# Reshaping an antibody interface on a bacterial acylphosphatase

The surface that this antibody Fv covered on a bacterial acylphosphatase took in two helices, the loops beside them and a few strand residues. It mixed exposed phenylalanines with charged and polar side chains.

Target sequence: MKHLNIKIHGFVQGVNFRFFVEQKALELGIKGFVRNEPDGTVYVEAEAPEEMLNKFVEFCKRGPSFARIEKTEISGGKIENFNTFEILA

Starting design: VH: EVQLVESGGGLVQPGGSLRLSCAASGFTSRFYETHWVRQAPGKGLEWVASIFPLIGVTYYADSVKGRFTISADTSKNTAYLQMNSLRAEDTAVYYCARIDLDDVEVHAFQYWGQGTLVTVSS VL: DIQMTQSPSSLSASVGDRVTITCRASQSIRDRLAWYQQKPGKAPKLLIYSASSLQSGVPSRFSGSRSGTDFTLTISSLQPEDFATYYCQQDYIGPLTFGQGTKVEIK

A model of the two together, with the target as the first chain:
Amino acid sequence: MKHLNIKIHGFVQGVNFRFFVEQKALELGIKGFVRNEPDGTVYVEAEAPEEMLNKFVEFCKRGPSFARIEKTEISGGKIENFNTFEILA
Amino acid sequence: EVQLVESGGGLVQPGGSLRLSCAASGFTSRFYETHWVRQAPGKGLEWVASIFPLIGVTYYADSVKGRFTISADTSKNTAYLQMNSLRAEDTAVYYCARIDLDDVEVHAFQYWGQGTLVTVSS
Amino acid sequence: DIQMTQSPSSLSASVGDRVTITCRASQSIRDRLAWYQQKPGKAPKLLIYSASSLQSGVPSRFSGSRSGTDFTLTISSLQPEDFATYYCQQDYIGPLTFGQGTKVEIK
């Protein structure tokens, strides 16, 4: 089990990106949350086995056609033991 | 092994309507986009509309907005293009194309159907 | 909207020639450019994605490159089966847009 903090830059708000992320997290068994940030980025915290986190990260970097992802920053963090994956406002 | 098949094209008068279908087979991912791309006789390719069926999000070219509606029935692996208020300039071969969002490296139309001809003429 | 301008609109070449087709974007699209081949009566076929990446199953004589907003498709040694029309396409900013096409005729 690992914890990743993921900050996604670009044209990523207002294009259903958080729902895109949530759907993949549910498929892979990822726990955590996704939210829009005031600076225009999308922020994700994700907990899962490393193999599933690697798949999740690559999917998020790809994004859907009408999102424009310019940079993705990833760091490790302390395990928080999330029980669900949620979209936060 | 994977296949897209369009249907529903034909001859229609200006102001008329047609519904196109795009039947998909052999695909395994739920994370995909379906697009319609058209080509007028002797002309180039023009993007028309897109849908991400898993979340129901749609996009339209300005030339068709308000007249065309893209939809999907995921239980039938089929996308649709409802074309209303048809004009002569809508005459084209209509292709459906698919992007596999689980193919994280390919940002392009990997899969195309054979196309279906729509002719809008008096 | 991003305009994609291809040149030339058509060309004639002999088998074995090196053929170059260019595509210019009206603004930066980074590497978000694809090249398609279309033969008469057929659907387009993906050749190159992300400006320079060769799609699986495409012969190695096809290559793509980028210099700023200028993109190039190169066929290193033209074959008889390469008679087709070629389109570039950007997917960086909606609406998705194609170049006007370049028809390649074999002498």

Every structure and outcome described here was computed from models of the complex, and none was measured. Binder residues carry HC (heavy chain) or LC (light chain), and unprefixed residues belong to the target. Numbering is sequential along each chain. Each variant was compared with the working design, meaning the best so far, and its substitutions were carried forward only where stated.

## The heavy-chain loops

The first variant paired HC Val57Leu, at a CDR-H2 residue resting on target Asn16, with HC Ile99Leu, at a CDR-H3 residue that grazed Arg62 and Ser65. Predicted binding was much weaker. The complex could not be modelled reliably, so no new contacts could be read. Both substitutions moved a side-chain branch away from the backbone, which may have disturbed loop packing.

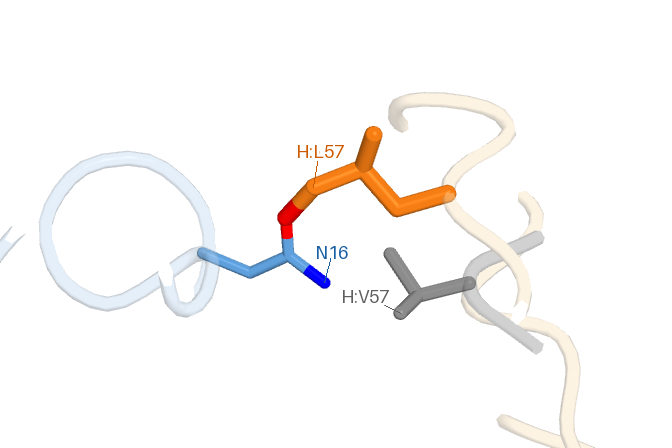
HC Val57Leu beside target Asn16, with the old side chain in gray, the new one in orange and the target in blue. Only one of the repeated predictions is pictured each time, with dashes for its possible hydrogen bonds; the text goes by what most predictions agree on, which may be fewer bonds.

Next came HC Ile55Tyr and HC His107Asp. The isoleucine lay against target Phe19 and Gln23, while the histidine leaned on Arg62 and hydrogen-bonded to it. This variant was expected to be a weaker binder. The tyrosine reached Asn16, Phe19 and Phe20, and HC Phe52 shifted from Phe20 to Phe66. The aspartate hardly reached Arg62, which also lost a backbone hydrogen bond from HC Leu101. An opposite charge apparently could not replace a close fit, although the tyrosine may have shared the blame.

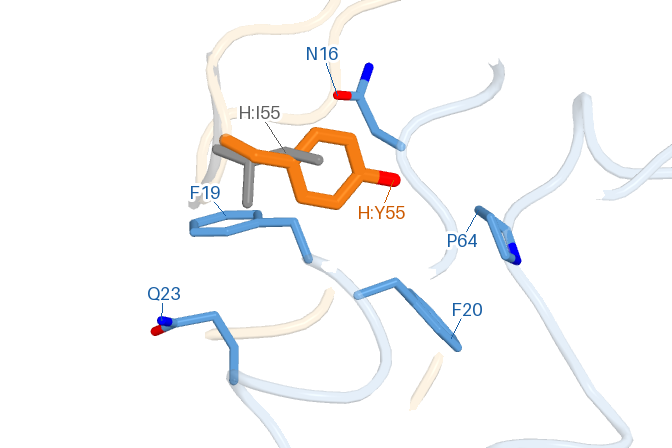
HC Ile55Tyr among target Asn16, Phe19, Phe20 and Gln23.

## Around target Lys24 and Glu27

HC Phe31Met, HC Asp102Tyr and LC Tyr92Phe were tried together. HC Phe31 nestled among target Gln23, Lys24, Glu27 and Phe59, HC Asp102 formed a salt bridge with Lys24 near the like-charged Glu27, and LC Tyr92 rested on Arg68. Predicted binding fell sharply, and no dependable pose emerged. Losing either the well-surrounded ring or the salt bridge could have been responsible.

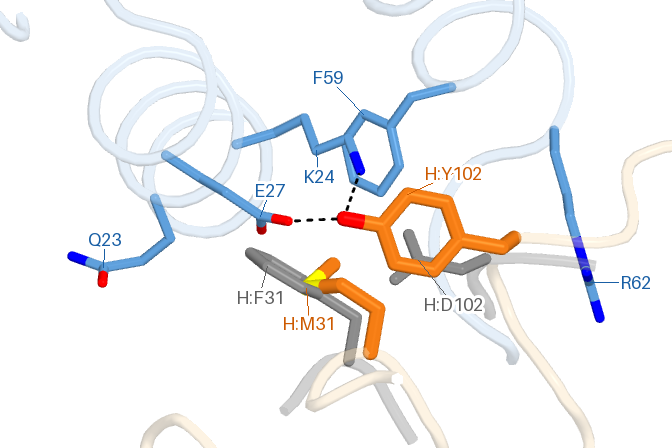
HC Phe31Met and HC Asp102Tyr with target Gln23, Lys24, Glu27, Phe59 and Arg62.

HC Phe31Leu replaced the same CDR-H1 ring, while HC Ile99Val shortened the residue next to Arg62 and Ser65. The result was expected to be a far weaker binder, and its placement was uncertain. Both positions had stayed hydrophobic, suggesting that at least one needed a particular shape as well.

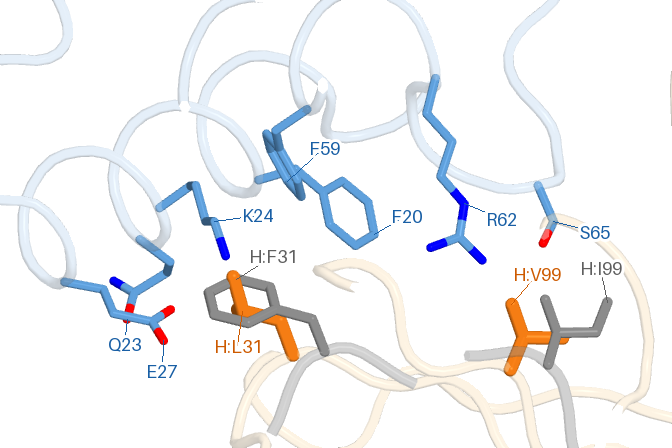
HC Phe31Leu and HC Ile99Val with target residues including Lys24, Phe59, Arg62 and Ser65.

HC Arg30Asp reversed the charge of a residue salt-bridged to target Glu27, and HC Asp103Glu lengthened one that brushed Arg62. Predicted binding was essentially unchanged, and the working design stayed. The new aspartate had no lasting contact, the glutamate still only brushed Arg62, and HC Leu101 lost its backbone hydrogen bond. The Glu27 salt bridge therefore seemed dispensable, as ion pairs exposed to water often are.

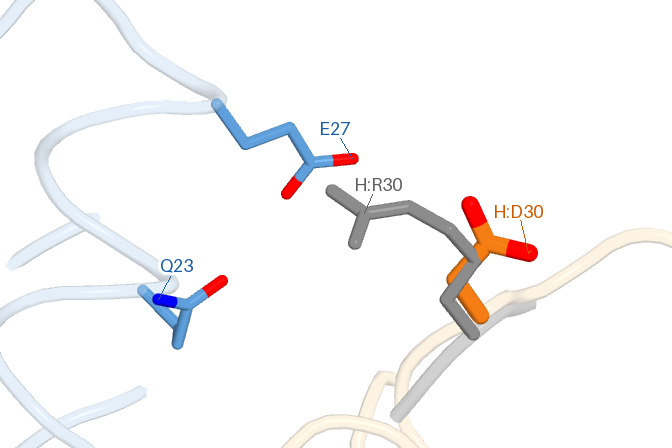
HC Arg30Asp near target Gln23 and Glu27.

Another variant combined HC Arg30Pro, HC Val57Trp and HC Asp102His, altering the partners of target Glu27, Asn16 and Lys24, respectively. Computed binding was much weaker, with no trustworthy model of the complex. Two salt-bridging side chains were gone, proline restricted the backbone and tryptophan added bulk, so several explanations were possible.

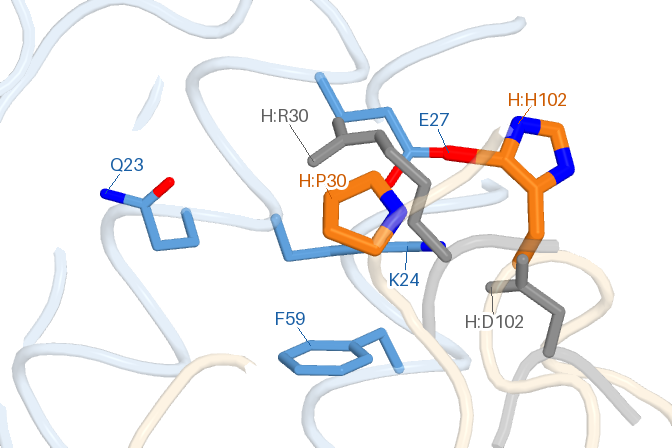
HC Asp102His and HC Arg30Pro with target Gln23, Lys24, Glu27 and Phe59.

## The aromatic contacts and their neighbours

HC Phe31Arg and HC Phe52Lys put positive charges in place of the rings on target Phe59 and Phe20, respectively. LC Arg30Glu accompanied them, at a residue lying against Glu70. The variant was predicted to bind far more weakly and could not be placed with confidence. Burying charges against phenylalanines is usually costly, and the new glutamate may also have repelled Glu70.

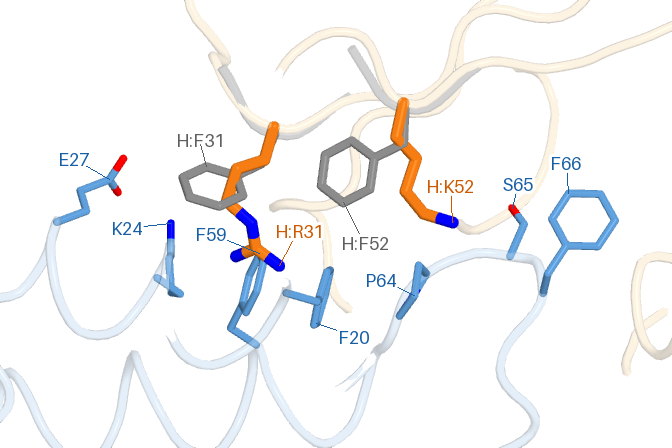
HC Phe31Arg and HC Phe52Lys, overlaid on the working design's pose, with target Phe20, Lys24, Glu27, Phe59 and Phe66.

HC Tyr59Phe removed the hydroxyl from a ring touching target Phe66, and HC Ile99Gly removed the side chain near Arg62 and Ser65. Much weaker predicted binding followed, without a reliable pose. Glycine may have loosened CDR-H3, though a role for the hydroxyl could not be excluded.

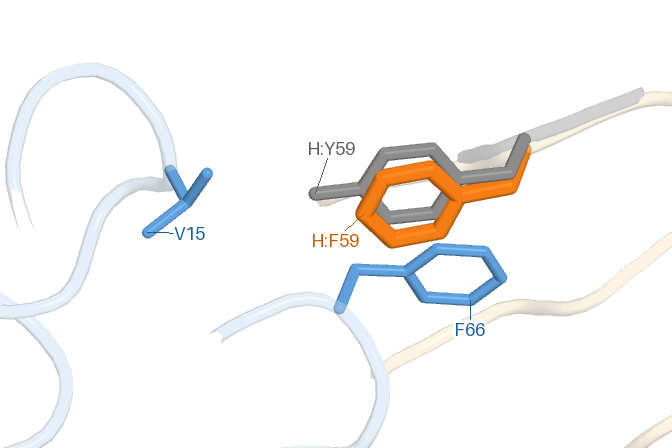
HC Tyr59Phe, overlaid on the working design's pose, with target Val15 and Phe66.

HC Arg30Phe replaced the partner of Glu27, while LC Leu96Val trimmed a CDR-L3 residue that just reached Phe66. This pair was expected to make a much weaker binder. Neither new side chain held a steady contact with the target. Since the salt bridge had been lost harmlessly before, the contacts did not explain so large a drop.

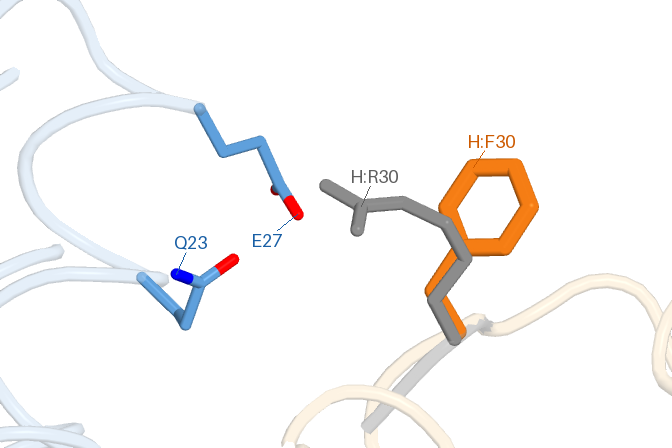
HC Arg30Phe near target Gln23 and Glu27.

HC Phe31Gly deleted the ring set among Gln23, Lys24, Glu27 and Phe59, and HC Ile99Ser put a small polar residue near Arg62 and Ser65. Binding was predicted to be far weaker, and the pose was unresolved. A gap against the helices or a less well supported CDR-H3 were both plausible causes.

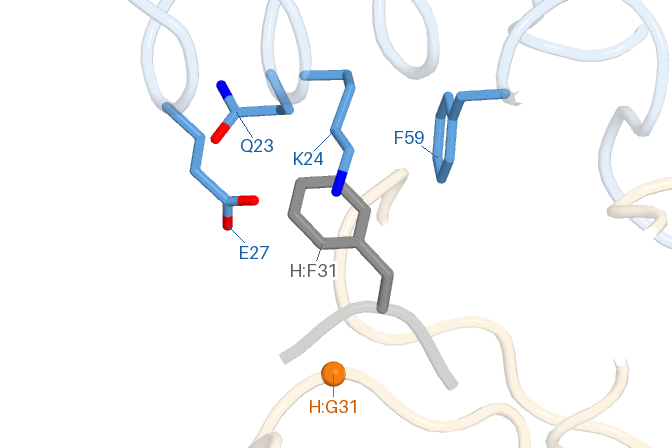
HC Phe31Gly, overlaid on the working design's pose, with target Gln23, Lys24, Glu27 and Phe59.

HC Arg30Leu, HC Tyr59Leu and HC Ile99Thr changed the residues that paired with Glu27, pressed on Phe66 and skimmed Arg62 and Ser65. Predicted binding weakened greatly, again with no credible pose. Every replacement of HC Ile99 had coincided with a large loss. It may have braced CDR-H3 from within, but it was never changed alone.

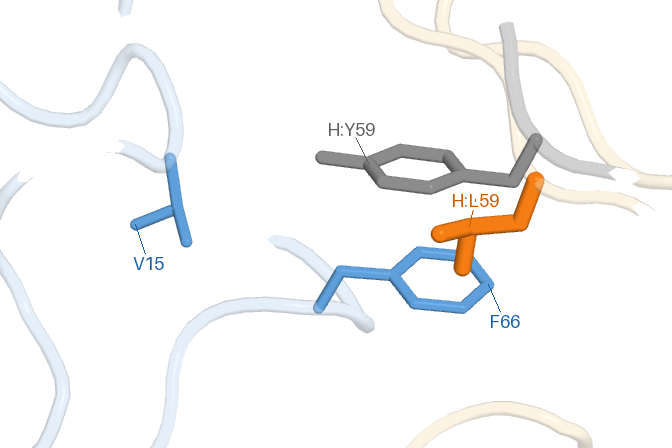
HC Tyr59Leu, overlaid on the working design's pose, with target Val15 and Phe66.

## The rim of the interface

HC Thr34Ile in CDR-H1 and LC Arg32Tyr in CDR-L1 altered two residues with no steady target contact. Predicted binding was stronger, and this variant became the working design. The isoleucine stayed clear of the target, the tyrosine only grazed Ile69, and HC Leu101 lost its backbone hydrogen bond to Arg62. These contacts did not account for the gain, which may have come from packing within the antibody.

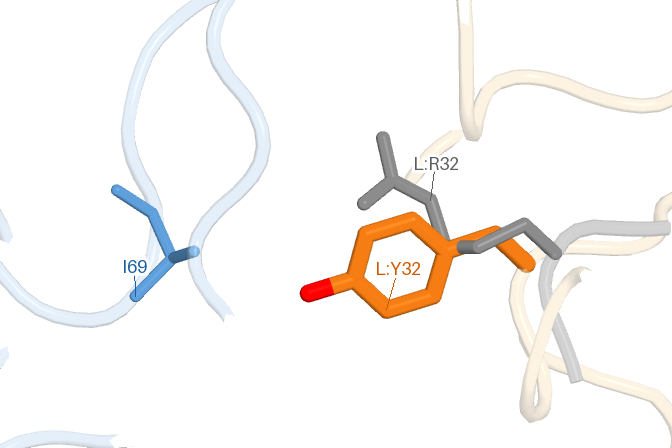
LC Arg32Tyr beside target Ile69.

HC Phe52Leu, HC Val104Arg and LC Tyr92Asp followed. In the working design, the phenylalanine touched Phe20, Pro64, Ser65 and Phe66, the valine lay on Glu58 and Arg62, and the tyrosine rested on Arg68 and hydrogen-bonded to Glu70. Predicted binding was about the same, so none was kept.

Of the ring's partners, the leucine retained only Pro64. The arginine formed a salt bridge with Glu58 but approached the like-charged Lys61, and the aspartate paired with Arg68. Elsewhere, HC Asp103 gained a backbone hydrogen bond to Arg62, while HC Ser50 and LC Leu96 lost their packing against Phe66. New polar contacts probably offset the lost packing.

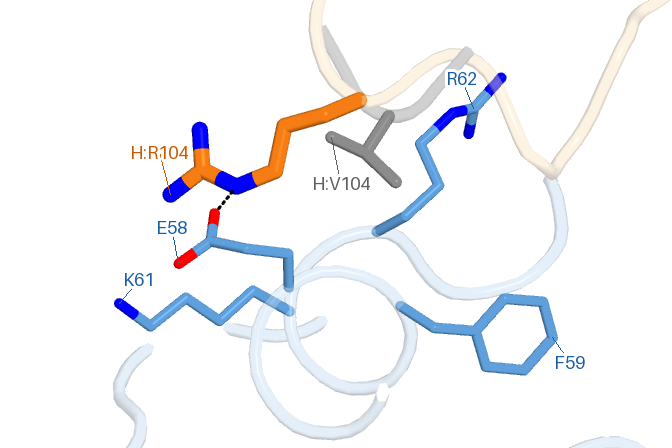
HC Val104Arg among target Glu58, Phe59, Lys61 and Arg62.

## Around target Arg62 and Asn16

HC Val106Ile enlarged a CDR-H3 residue whose backbone hydrogen-bonded to Arg62, and HC Phe109Leu shrank one that had no regular target contact. The variant was expected to be a stronger binder, and both substitutions were carried forward. Contacts at the two positions were unchanged, but LC Gly94 gained a main-chain hydrogen bond with Ser65 as HC Ser50 and LC Leu96 eased off Phe66. The loops may have settled slightly differently on the target.

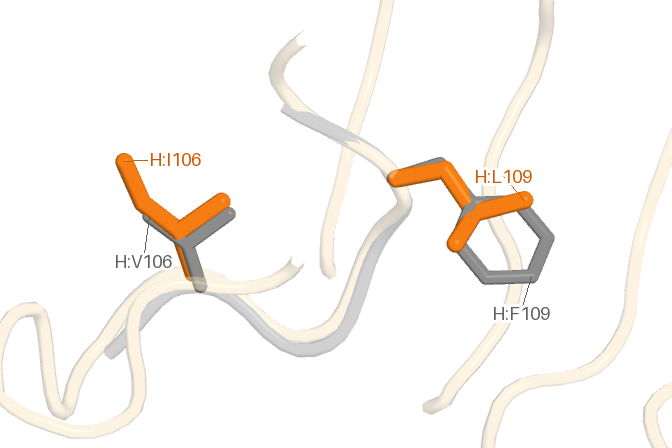
HC Val106Ile and HC Phe109Leu, with no target residue near enough to be drawn.

HC Phe52Tyr and HC Leu101Arg changed two residues that now both lay against target Phe20. Modelled binding was much weaker, and no convincing complex formed. A hydroxyl and a charge had been aimed at the same nonpolar ring, and either may have been hard to bury there.

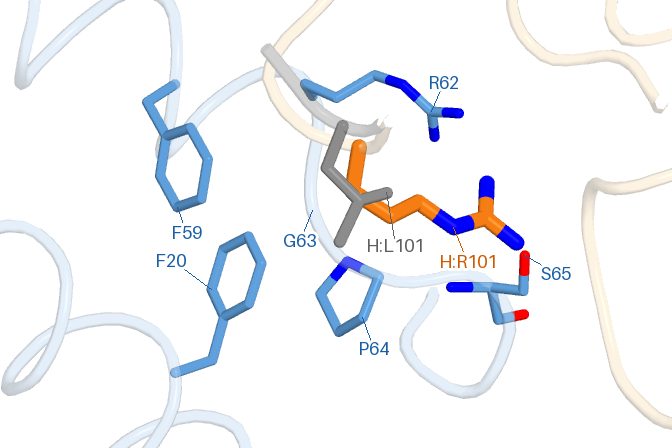
HC Leu101Arg, overlaid on the working design's pose, with target Phe20, Phe59, Arg62 and Pro64.

HC Arg30Ile, HC Val57Ala and LC Tyr32Gly replaced the salt-bridge partner of Glu27, the valine on Asn16 and the recently added tyrosine, which by then had no steady contact. Predicted binding strengthened, and all three entered the working design. Of the new residues, only the alanine consistently touched the target, still at Asn16. HC Tyr59 gained a hydrogen bond to Asn16, and the backbones of HC Asp100 and HC Leu101 hydrogen-bonded to Arg62.

A smaller residue at HC position 57 may have allowed a closer approach. That would fit the losses in the variants with leucine or tryptophan there, although no variant isolated the effect.

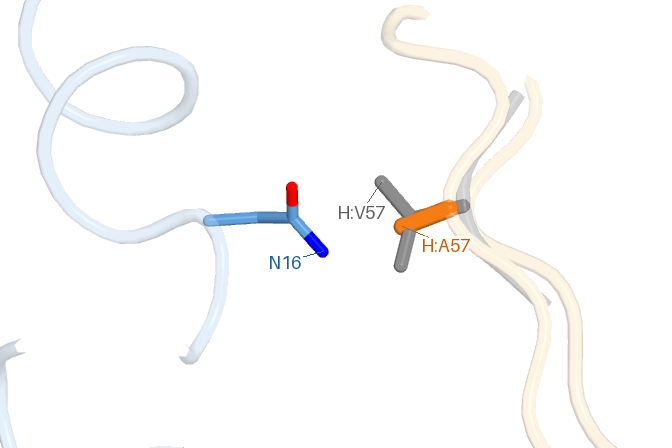
HC Val57Ala beside target Asn16.

HC Leu54Met, at a residue resting on Gln23, was combined with HC His107Leu, at the histidine that packed against and hydrogen-bonded to Arg62. This variant was expected to be a much weaker binder. Both new residues kept their packing partners, but the hydrogen bond disappeared. HC Leu101 also gained contact with Phe20, and LC Ile93 left Ala67. Both replacements of HC His107 had removed that bond and accompanied weaker predicted binding, making its loss a likely contributor.

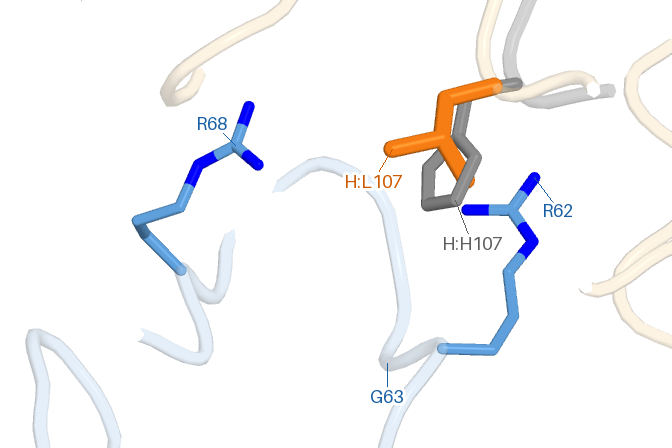
HC His107Leu with target Arg62, Gly63 and Arg68.

## The whole interface

The best design carried HC Arg30Ile, HC Thr34Ile, HC Val57Ala, HC Val106Ile, HC Phe109Leu and LC Arg32Gly. Its predicted binding was much stronger than that of the starting design, and its interface was modelled with confidence.

Final design: VH: EVQLVESGGGLVQPGGSLRLSCAASGFTSIFYEIHWVRQAPGKGLEWVASIFPLIGATYYADSVKGRFTISADTSKNTAYLQMNSLRAEDTAVYYCARIDLDDVEIHALQYWGQGTLVTVSS VL: DIQMTQSPSSLSASVGDRVTITCRASQSIRDGLAWYQQKPGKAPKLLIYSASSLQSGVPSRFSGSRSGTDFTLTISSLQPEDFATYYCQQDYIGPLTFGQGTKVEIK

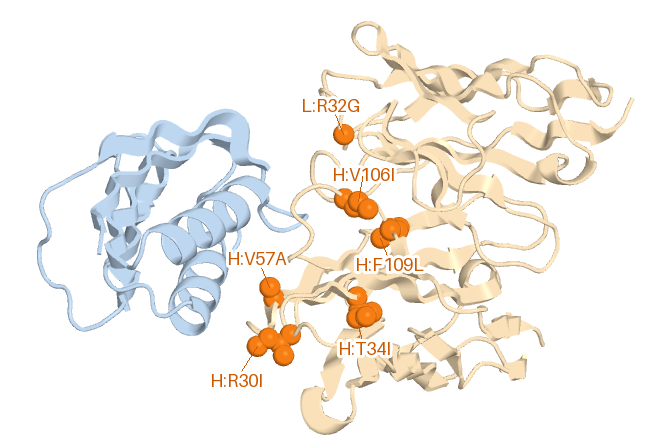
The final complex, with the target in pale blue, the binder in pale orange and the side chains that differ from the start as orange spheres.

The predictions favored keeping the central contacts and adjusting the residues around them, although every lesson came from combined substitutions. Against the helices, they favored phenylalanine at HC 31, a nonpolar residue at HC 52 for target Phe20, and aspartate at HC 102 for Lys24. Target Arg62 was held by HC His107 and several CDR-H3 backbone hydrogen bonds. HC Glu33 and LC Gly94 hydrogen-bonded to Ser65, while HC Trp47, HC Tyr59 and LC Pro95 surrounded Phe66. LC Tyr92 and LC Ile93 covered Arg68.

Around that core, the models preferred a small residue at HC 57 and isoleucine at HC 99, and they did not require a salt bridge to Glu27. They argued against replacing the HC Phe31 ring, placing charges against target Phe20, crowding Asn16 or giving up the histidine's hydrogen bond to Arg62.